Target, an ACT domain-containing protein from Candidatus Micrarchaeota (possibly one domain of the full protein): MKELTIFAEDRVGLLAKISNKLSEKKININYISAESIGGTAVIHLVVKDAEKVKRVLEEAGFLTAVSDVLVLKLTDRPGEMGTVAAILAFKGVNIRSVYSLEKKGKGGIFAFKVDDIKKAKEAVRSYVYTGMD

Starting nanobody (VHH): QVKLEESGGGSVQAGGSLRLSCAASGHTSSNSPMGWFRQVPGKEREGVARILRGGGRTWYADSVRDRFTISQDNAKNTVYLQMNSLKLEDTAIYYCTLIPFDPDTGRVLRNVWGQGTQVTVSS

Predicted structure:
């Protein structure tokens, strides 16, 4: 999975337009968020086929960029999020945001936005979600 | 540490043209959006034009579409606003802006703004 970042003029109905366009192409959105920075809408999507989604959105006239995101599988045990955060902190990796992508049994699949994804993957390799379970 | 330096403002008669320049210095991605806002004193800032520099996609406000053109020179880390067929209502302070974006991490930071350059259109 990768993250797309969309930059657009902040106006009413923007998220509905994006969601409808992706639905027309039968594209699943694992995560979506939006924020306004200086009058610009900044929209983050997490999807499986980021290059396909980028093409679809660019054909619809949206400005897009693709970036890596760390996808981890965590169990529903108390403190497991804290354990992962501590491992990343020990390796000097800063966590910018964490969001849920999917419930998986009693745990979940989470996206971590970090400042050094290569170092983060090495530090928490046992948690990395491969899509095989 | 990203700094923006604007130039090219001034006075022009209605129907005339101006070209604004904005040079970015410091650590920035070629994927970071750059653009122009304008503000008439006492009114809210409004977006004028924007470019996603790495992809070359552009956006224009309806009020300036077909009259203004945004372009880039990635070698100089500079964007330009060519303003043609200028109208009295285009009189404003024009601000260059950049949204810092790290494509490796997807991190987006608050806008960086230039100091502003005055554009005055007279009849």
């Amino acid at each position: 999975m990768k993250e797309l970042t969309i930059f657009a003029e902040d106006r009413v109905g923007l998220l509905a337009k994006i969601s409808n366009k992706l639905s027309e192409k039968k594209i699943n959105i694992n995560y979506i968020s939006a924020e306004s920075i200086g009058g610009t809408a900044v929209i983050h999507l997490v999807v499986k086929d980021a290059e396909k989604v980028k093409r679809v959105l660019e054909e619809a006239g949206f400005l897009t960029a693709v970036s890596d995101v760390l996808v981890l599988k965590l169990t529903d045990r108390p403190g497991e999020m804290g354990t992962v955060a501590a491992i990343l902190a020990f390796k000097g990796v800063n966590i910018r945001s964490v969001y849920s992508l999917e419930k998986k049994g009693k745990g979940g699949i989470f996206a971590f936005k970090v400042d050094d994804i290569k170092k983060a993957k090495e530090a928490v390799r046992s948690y990395v979600y491969t899509g095989m379970d | 540490q990203v700094k923006l330096e604007e130039s090219g403002g001034g006075s022009v008669q209605a129907g005339g043209s101006l070209r604004l320049s904005c040079a970015a210095s410091g650590h920035t991605s070629s994927n970071s959006p750059m653009g122009w806002f304008r503000q008439v004193p006492g009114k809210e800032r409004e977006g004028v034009a924007r470019i996603l520099r790495g992809g070359g996609r552009t956006w224009y406000a309806d009020s300036v579409r077909d009259r203004f053109t945004i372009s880039q020179d990635n070698a100089k880390n500079t964007v330009y606003l060519q303003m043609n067929s200028l109208k009295l209502e285009d009189t404003a302070i024009y601000y260059c802006t950049l949204i810092p974006f790290d494509p490796d991490t997807g991190r987006v930071l608050r806008n960086v703004w230039g100091q502003g350059t005055q554009v005055t259109v007279s009849s």

The site lay mainly on the target's strands, where Phe7, Ile37, Val42 and Ala65, with Leu63 in an adjoining loop, offered a nonpolar surface. Charged target residues bordered it, including Glu9, Glu58, Arg96 and Asp115. The nanobody engaged this site through all three complementarity-determining regions (CDRs). Numbering is sequential along each chain and follows no antibody scheme.

Binding was never measured; all structures and outcomes here are computational predictions. Each candidate was made from, and compared with, the current lead, initially the starting nanobody.

## Candidate 1

F101L weakened predicted binding. In CDR3, Phe101 had rested against target Thr5, Phe7 and Ala65. The leucine variant could not be placed reliably, so its contacts were unknown, but a smaller, nonaromatic side chain may have covered this patch less well.

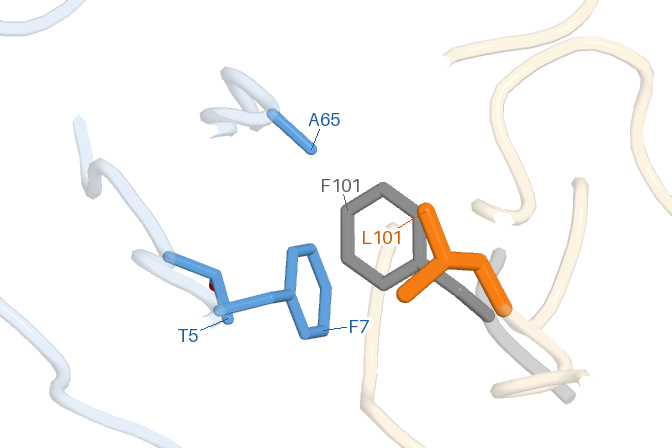
F101L near target Thr5, Phe7 and Ala65, with the old side chain gray, the new one orange and target residues blue. Only one of the repeated predictions is pictured each time, with dashes for its possible hydrogen bonds; the description keeps to bonds found in a majority of the models.

## Candidate 2

W59Y/L109F left predicted binding about the same, and the current lead was kept. Tyrosine at CDR2 position 59 lay against target Glu9, as tryptophan had. In CDR3, position 109 only grazed target Ile37 with either side chain.

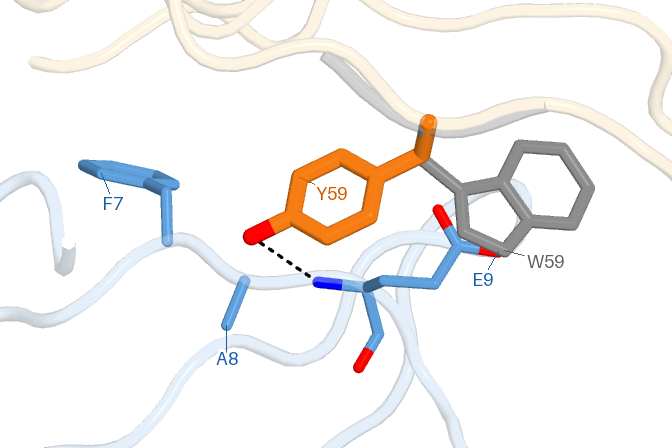
W59Y near target Phe7, Ala8 and Glu9, with the earlier binder superposed on the new pose.

## Candidate 3

The P33V/N111V candidate was predicted to bind more weakly. Pro33 in CDR1 had contacted target Phe7, and Asn111 in CDR3 had contacted target Ile37. No dependable pose emerged, and the effects of the two valines could not be separated.

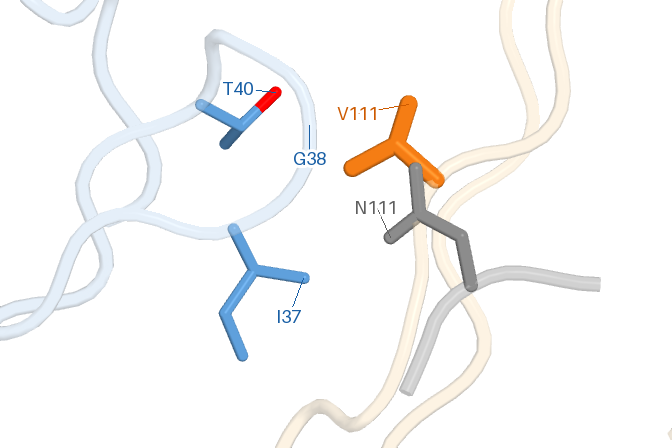
N111V near target Ile37, Gly38 and Thr40.

## Candidate 4

With T105N, predicted binding was stronger, and this candidate became the current lead. Thr105 in CDR3 had simply leaned on target Asp115, whereas Asn105 formed a backbone hydrogen bond to target Arg96. Asparagine accommodates tight turns more readily than branched threonine and may have helped the loop meet this polar edge.

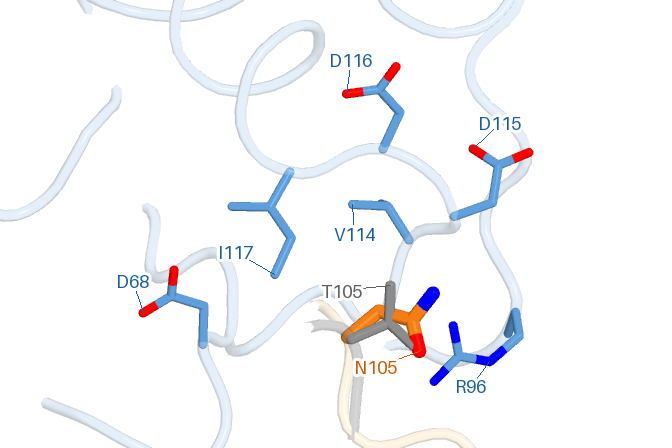
T105N near target Arg96, Asp115 and Ile117.

## Candidate 5

R110E was expected to give a stronger binder and was carried forward. Both arginine and glutamate at this CDR3 position only brushed target Ile37, so direct contacts did not explain the gain. The charge reversal may have acted at longer range or on loop shape.

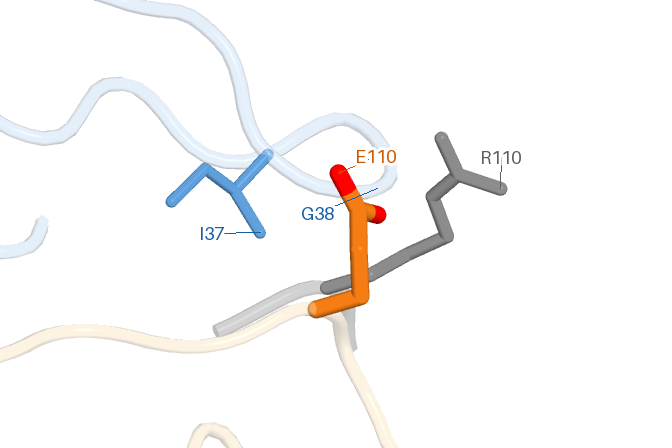
R110E near target Ile37 and Gly38.

## Candidate 6

N105T/E110L made predicted binding much weaker, leaving no reliable pose. In the current lead, Asn105 made its backbone hydrogen bond to target Arg96, bonded to the backbone of target Asp115 and touched target Ile117; Glu110 remained peripheral. The loss was consistent with undoing both earlier gains, although neither edit was isolated.

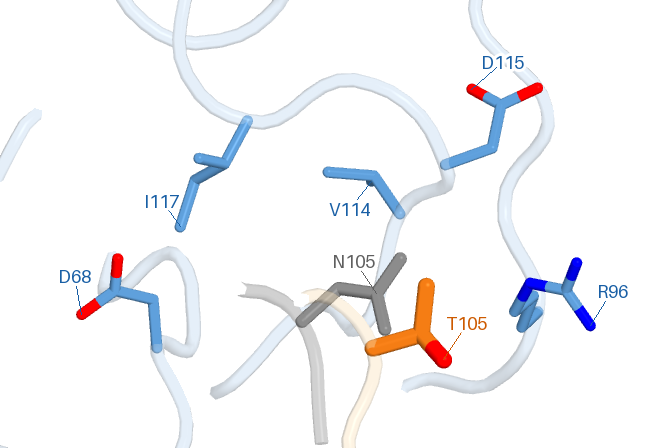
N105T near target Arg96, Asp115 and Ile117.

## Candidate 7

For R50H/P103Y, predicted binding was far weaker. Arg50 in CDR2 had formed a salt bridge with target Glu9 and contacted target Leu63, while Pro103 in CDR3 skirted target Val66, Ser67 and Asp68. The variant's placement was uncertain. Shorter, mostly neutral histidine would replace the bridge poorly, but tyrosine could also have disturbed CDR3.

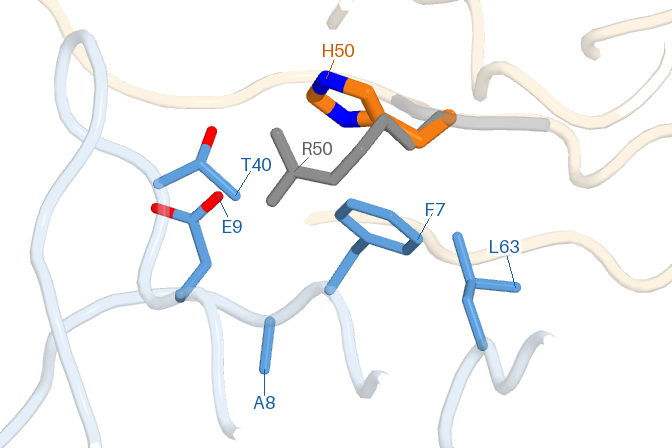
R50H near target Glu9, Thr40 and Leu63, with the variant superposed on the earlier pose.

## Candidate 8

The R57W candidate was predicted to bind much more weakly. Arg57 in CDR2 had formed a salt bridge with Glu58 on a target helix. Tryptophan hydrogen-bonded to that glutamate and lay against it and target Leu63, but these neutral contacts apparently could not replace the charge pair.

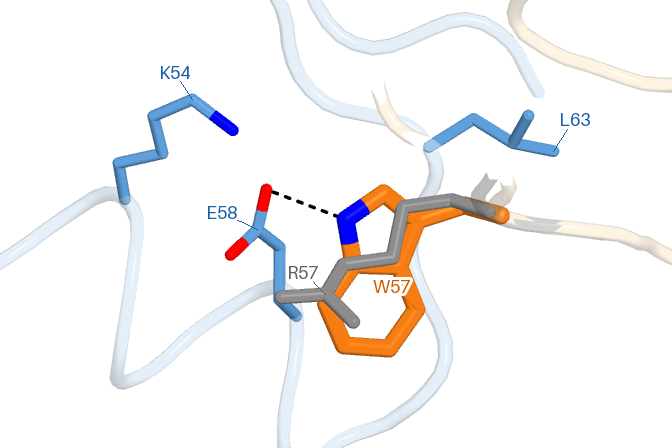
R57W near target Lys54, Glu58 and Leu63.

## Candidate 9

I99F/V108L was expected to be a far weaker binder. In CDR3, Ile99 had fitted against target Phe7 and Thr40, and Val108 against target Ile37 and Val42. Both replacements were larger, which suggested crowding, but without a trustworthy pose this could not be confirmed or traced to either.

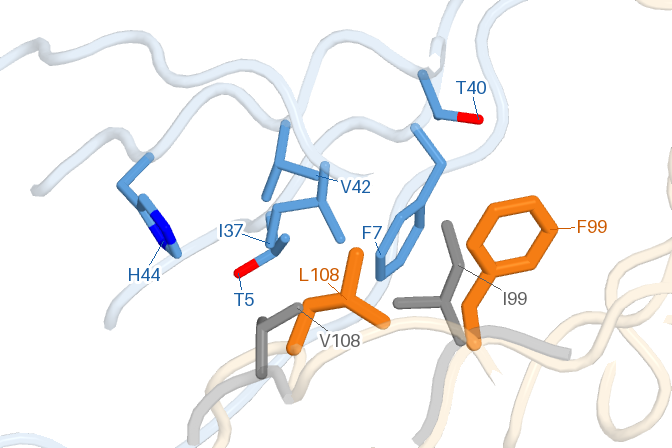
I99F/V108L near target Phe7, Ile37, Thr40 and Val42, with the variant superposed on the earlier pose.

## Candidate 10

After L52V/N105E, predicted binding was much weaker, and the binding mode was unresolved. Leu52 in CDR2 had covered target Phe7, Leu63 and Thr64, which the shorter valine might not reach. Glutamate would replace the hydrogen-bonding Asn105 with a negative charge near target Asp115. Either edit could have been responsible.

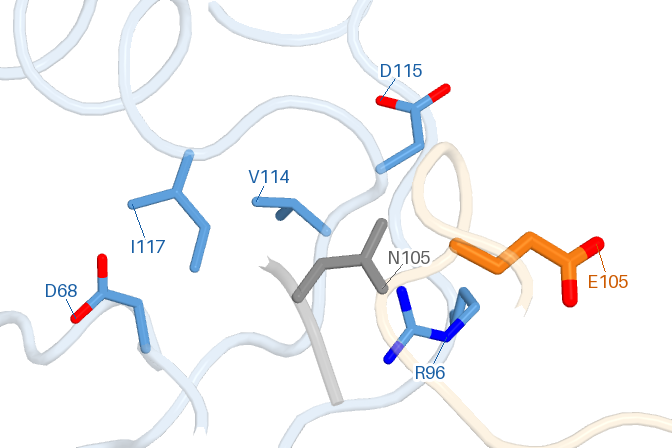
N105E near target Asp68, Arg96 and Asp115, with the variant superposed on the earlier pose.

## Candidate 11

L52I/I99L strengthened predicted binding, giving a new current lead. Binder Ile52 kept target Phe7 and Leu63 but lost Thr64 in this model. Binder Leu99 added target Ile37 to the existing Phe7 and Thr40 contacts. Both edits preserved volume and shifted branching, so the pair probably improved the fit to the nonpolar surface.

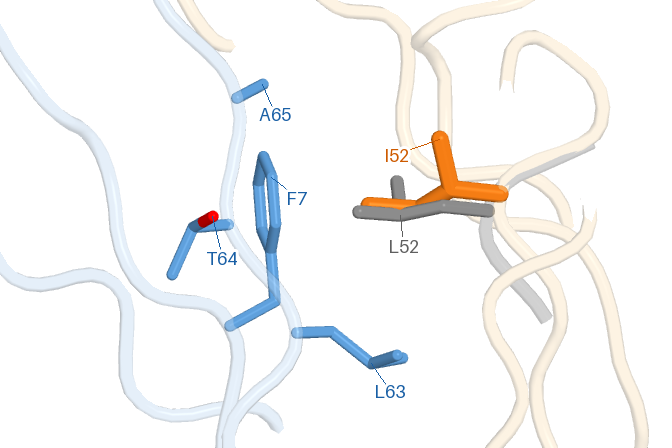
L52I near target Phe7, Leu63 and Thr64.

## Candidate 12

D104K/R107D produced essentially no change in predicted binding and was not retained. In CDR3, Arg107 had sat against the like-charged target Arg96, and aspartate turned this into a salt bridge. Binder Asn105, however, lost its backbone hydrogen bond to Arg96, perhaps offsetting the benefit. Position 104 stayed at the fringe of target Asp68 and Ile117.

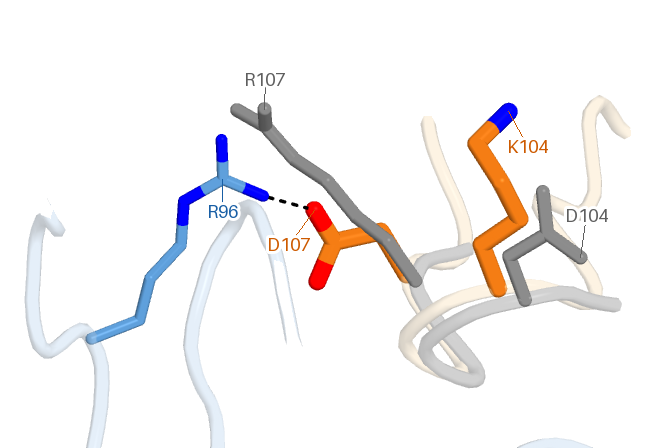
D104K/R107D with target Arg96.

## Candidate 13

The N31D/N111A candidate was predicted to bind more tightly and became the current lead. Before and after, CDR1 position 31 only skimmed target Phe7 and Ala65, and CDR3 position 111 only skimmed target Ile37 and Gly38. The contacts neither explained the gain nor showed which edit mattered.

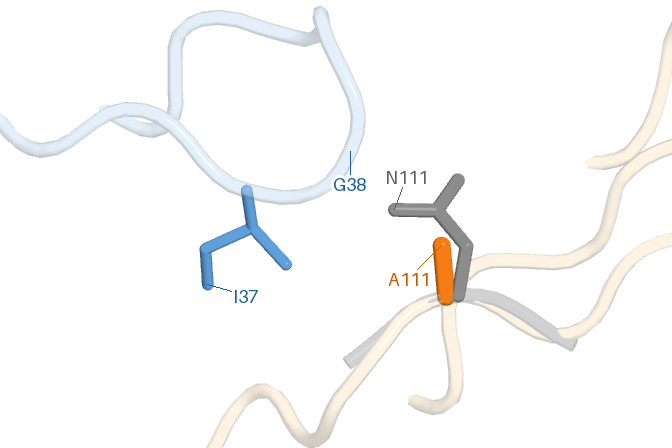
N111A near target Ile37 and Gly38.

## Candidate 14

With P33A, predicted binding was weaker. Alanine still touched target Phe7, and binder Asp31 and Val108 gained contacts with target Ala65 and Phe7, respectively. Binder Asn105, though, lost its hydrogen bond to the target Asp115 backbone and its contact with Ile117. The rigid proline may have helped set the orientation of the whole nanobody.

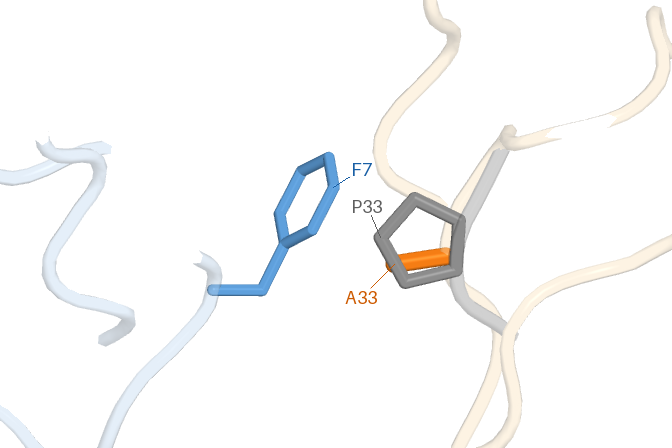
P33A beside target Phe7.

## Candidate 15

W59F was expected to yield a weaker binder. Trp59 had lain against target Glu9 and Leu63, whereas phenylalanine scarcely reached target Glu9 and Gly61, and binder Arg50 lost its salt bridge to Glu9. Since tyrosine had been tolerated in candidate 2, this position may need a ring with greater reach or a polar group.

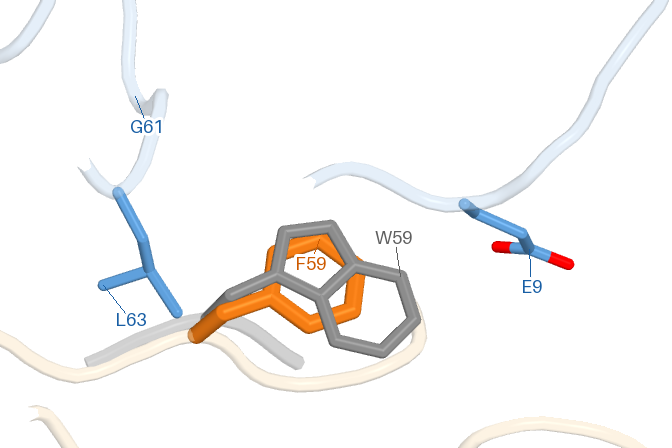
W59F near target Glu9, Gly61 and Leu63.

## Candidate 16

P103F left predicted binding far weaker. In the current lead, Pro103 shared a backbone-to-backbone hydrogen bond with target Asp68. Phenylalanine lost it and settled on target Ala65, while binder Asn105 gained a bond to the target Ile117 backbone. Proline probably held the CDR3 turn in shape, an inference that also fitted the tyrosine in candidate 7.

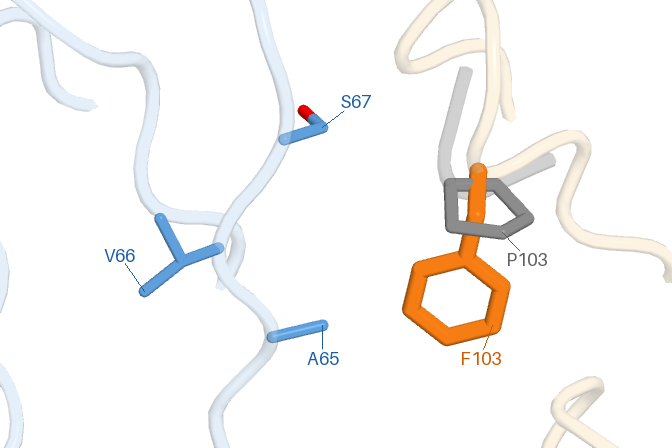
P103F near target Ala65, Val66 and Ser67.

## Candidate 17

The P33V/E110R candidate was predicted to bind more weakly. Binder Val33 kept contact with target Phe7, and Arg110 barely met target Ile37. As with P33A, binder Asp31 and Val108 gained contacts while Asn105 lost target Asp115 and Ile117; binder Ile52 also left Phe7. This echo pointed to the missing proline, but reversing R110E could have contributed too.

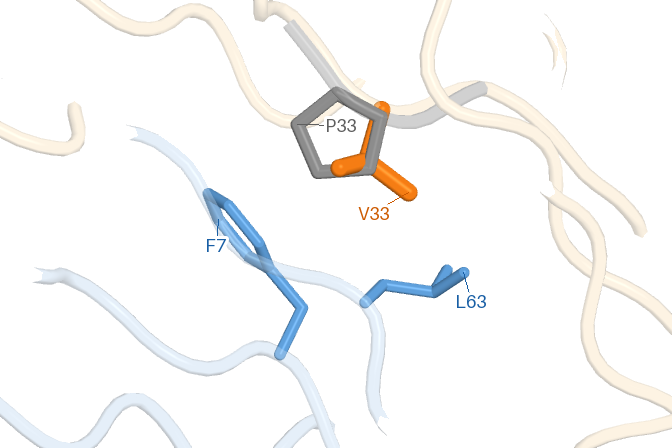
P33V near target Phe7 and Leu63.

## Final design

The best design overall was candidate 13, carrying N31D/L52I/I99L/T105N/R110E/N111A. It was predicted to bind far more tightly than the starting nanobody, and its interface was modelled with confidence.

Final sequence: QVKLEESGGGSVQAGGSLRLSCAASGHTSSDSPMGWFRQVPGKEREGVARIIRGGGRTWYADSVRDRFTISQDNAKNTVYLQMNSLKLEDTAIYYCTLLPFDPDNGRVLEAVWGQGTQVTVSS

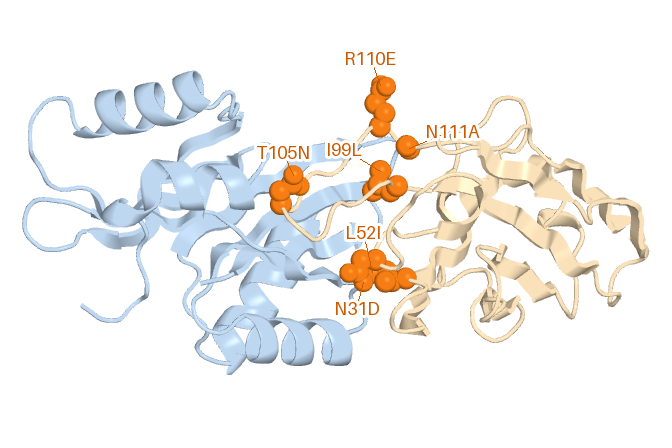
The final complex, with the target pale blue, the binder pale orange and side chains that differ from the start as orange spheres.

## What the predictions favored

The predictions favored close-fitting nonpolar side chains around target Phe7: binder Pro33, Ile52, Leu99 and the aromatic Phe101, with Val108 covering target Ile37 and Val42. Changing branching at 52 and 99 together helped, whereas candidates that shrank 52 or 101, or enlarged 99 and 108 together, were predicted to bind more weakly.

At the acidic rim, the models favored binder Arg57 against target Glu58 and binder Arg50 against target Glu9, supported by tryptophan, or possibly tyrosine, at 59. At the other polar edge, they favored binder Pro103 by target Asp68 and Asn105 by target Asp115. Peripheral Glu110 and the Asp31/Ala111 pair were also preferred, for reasons the contacts did not reveal.

The predictions argued against replacing either proline, trading Arg57 for a neutral ring or placing phenylalanine at 59. A new contact, even a salt bridge to target Arg96, did not ensure stronger predicted binding when existing ones were lost.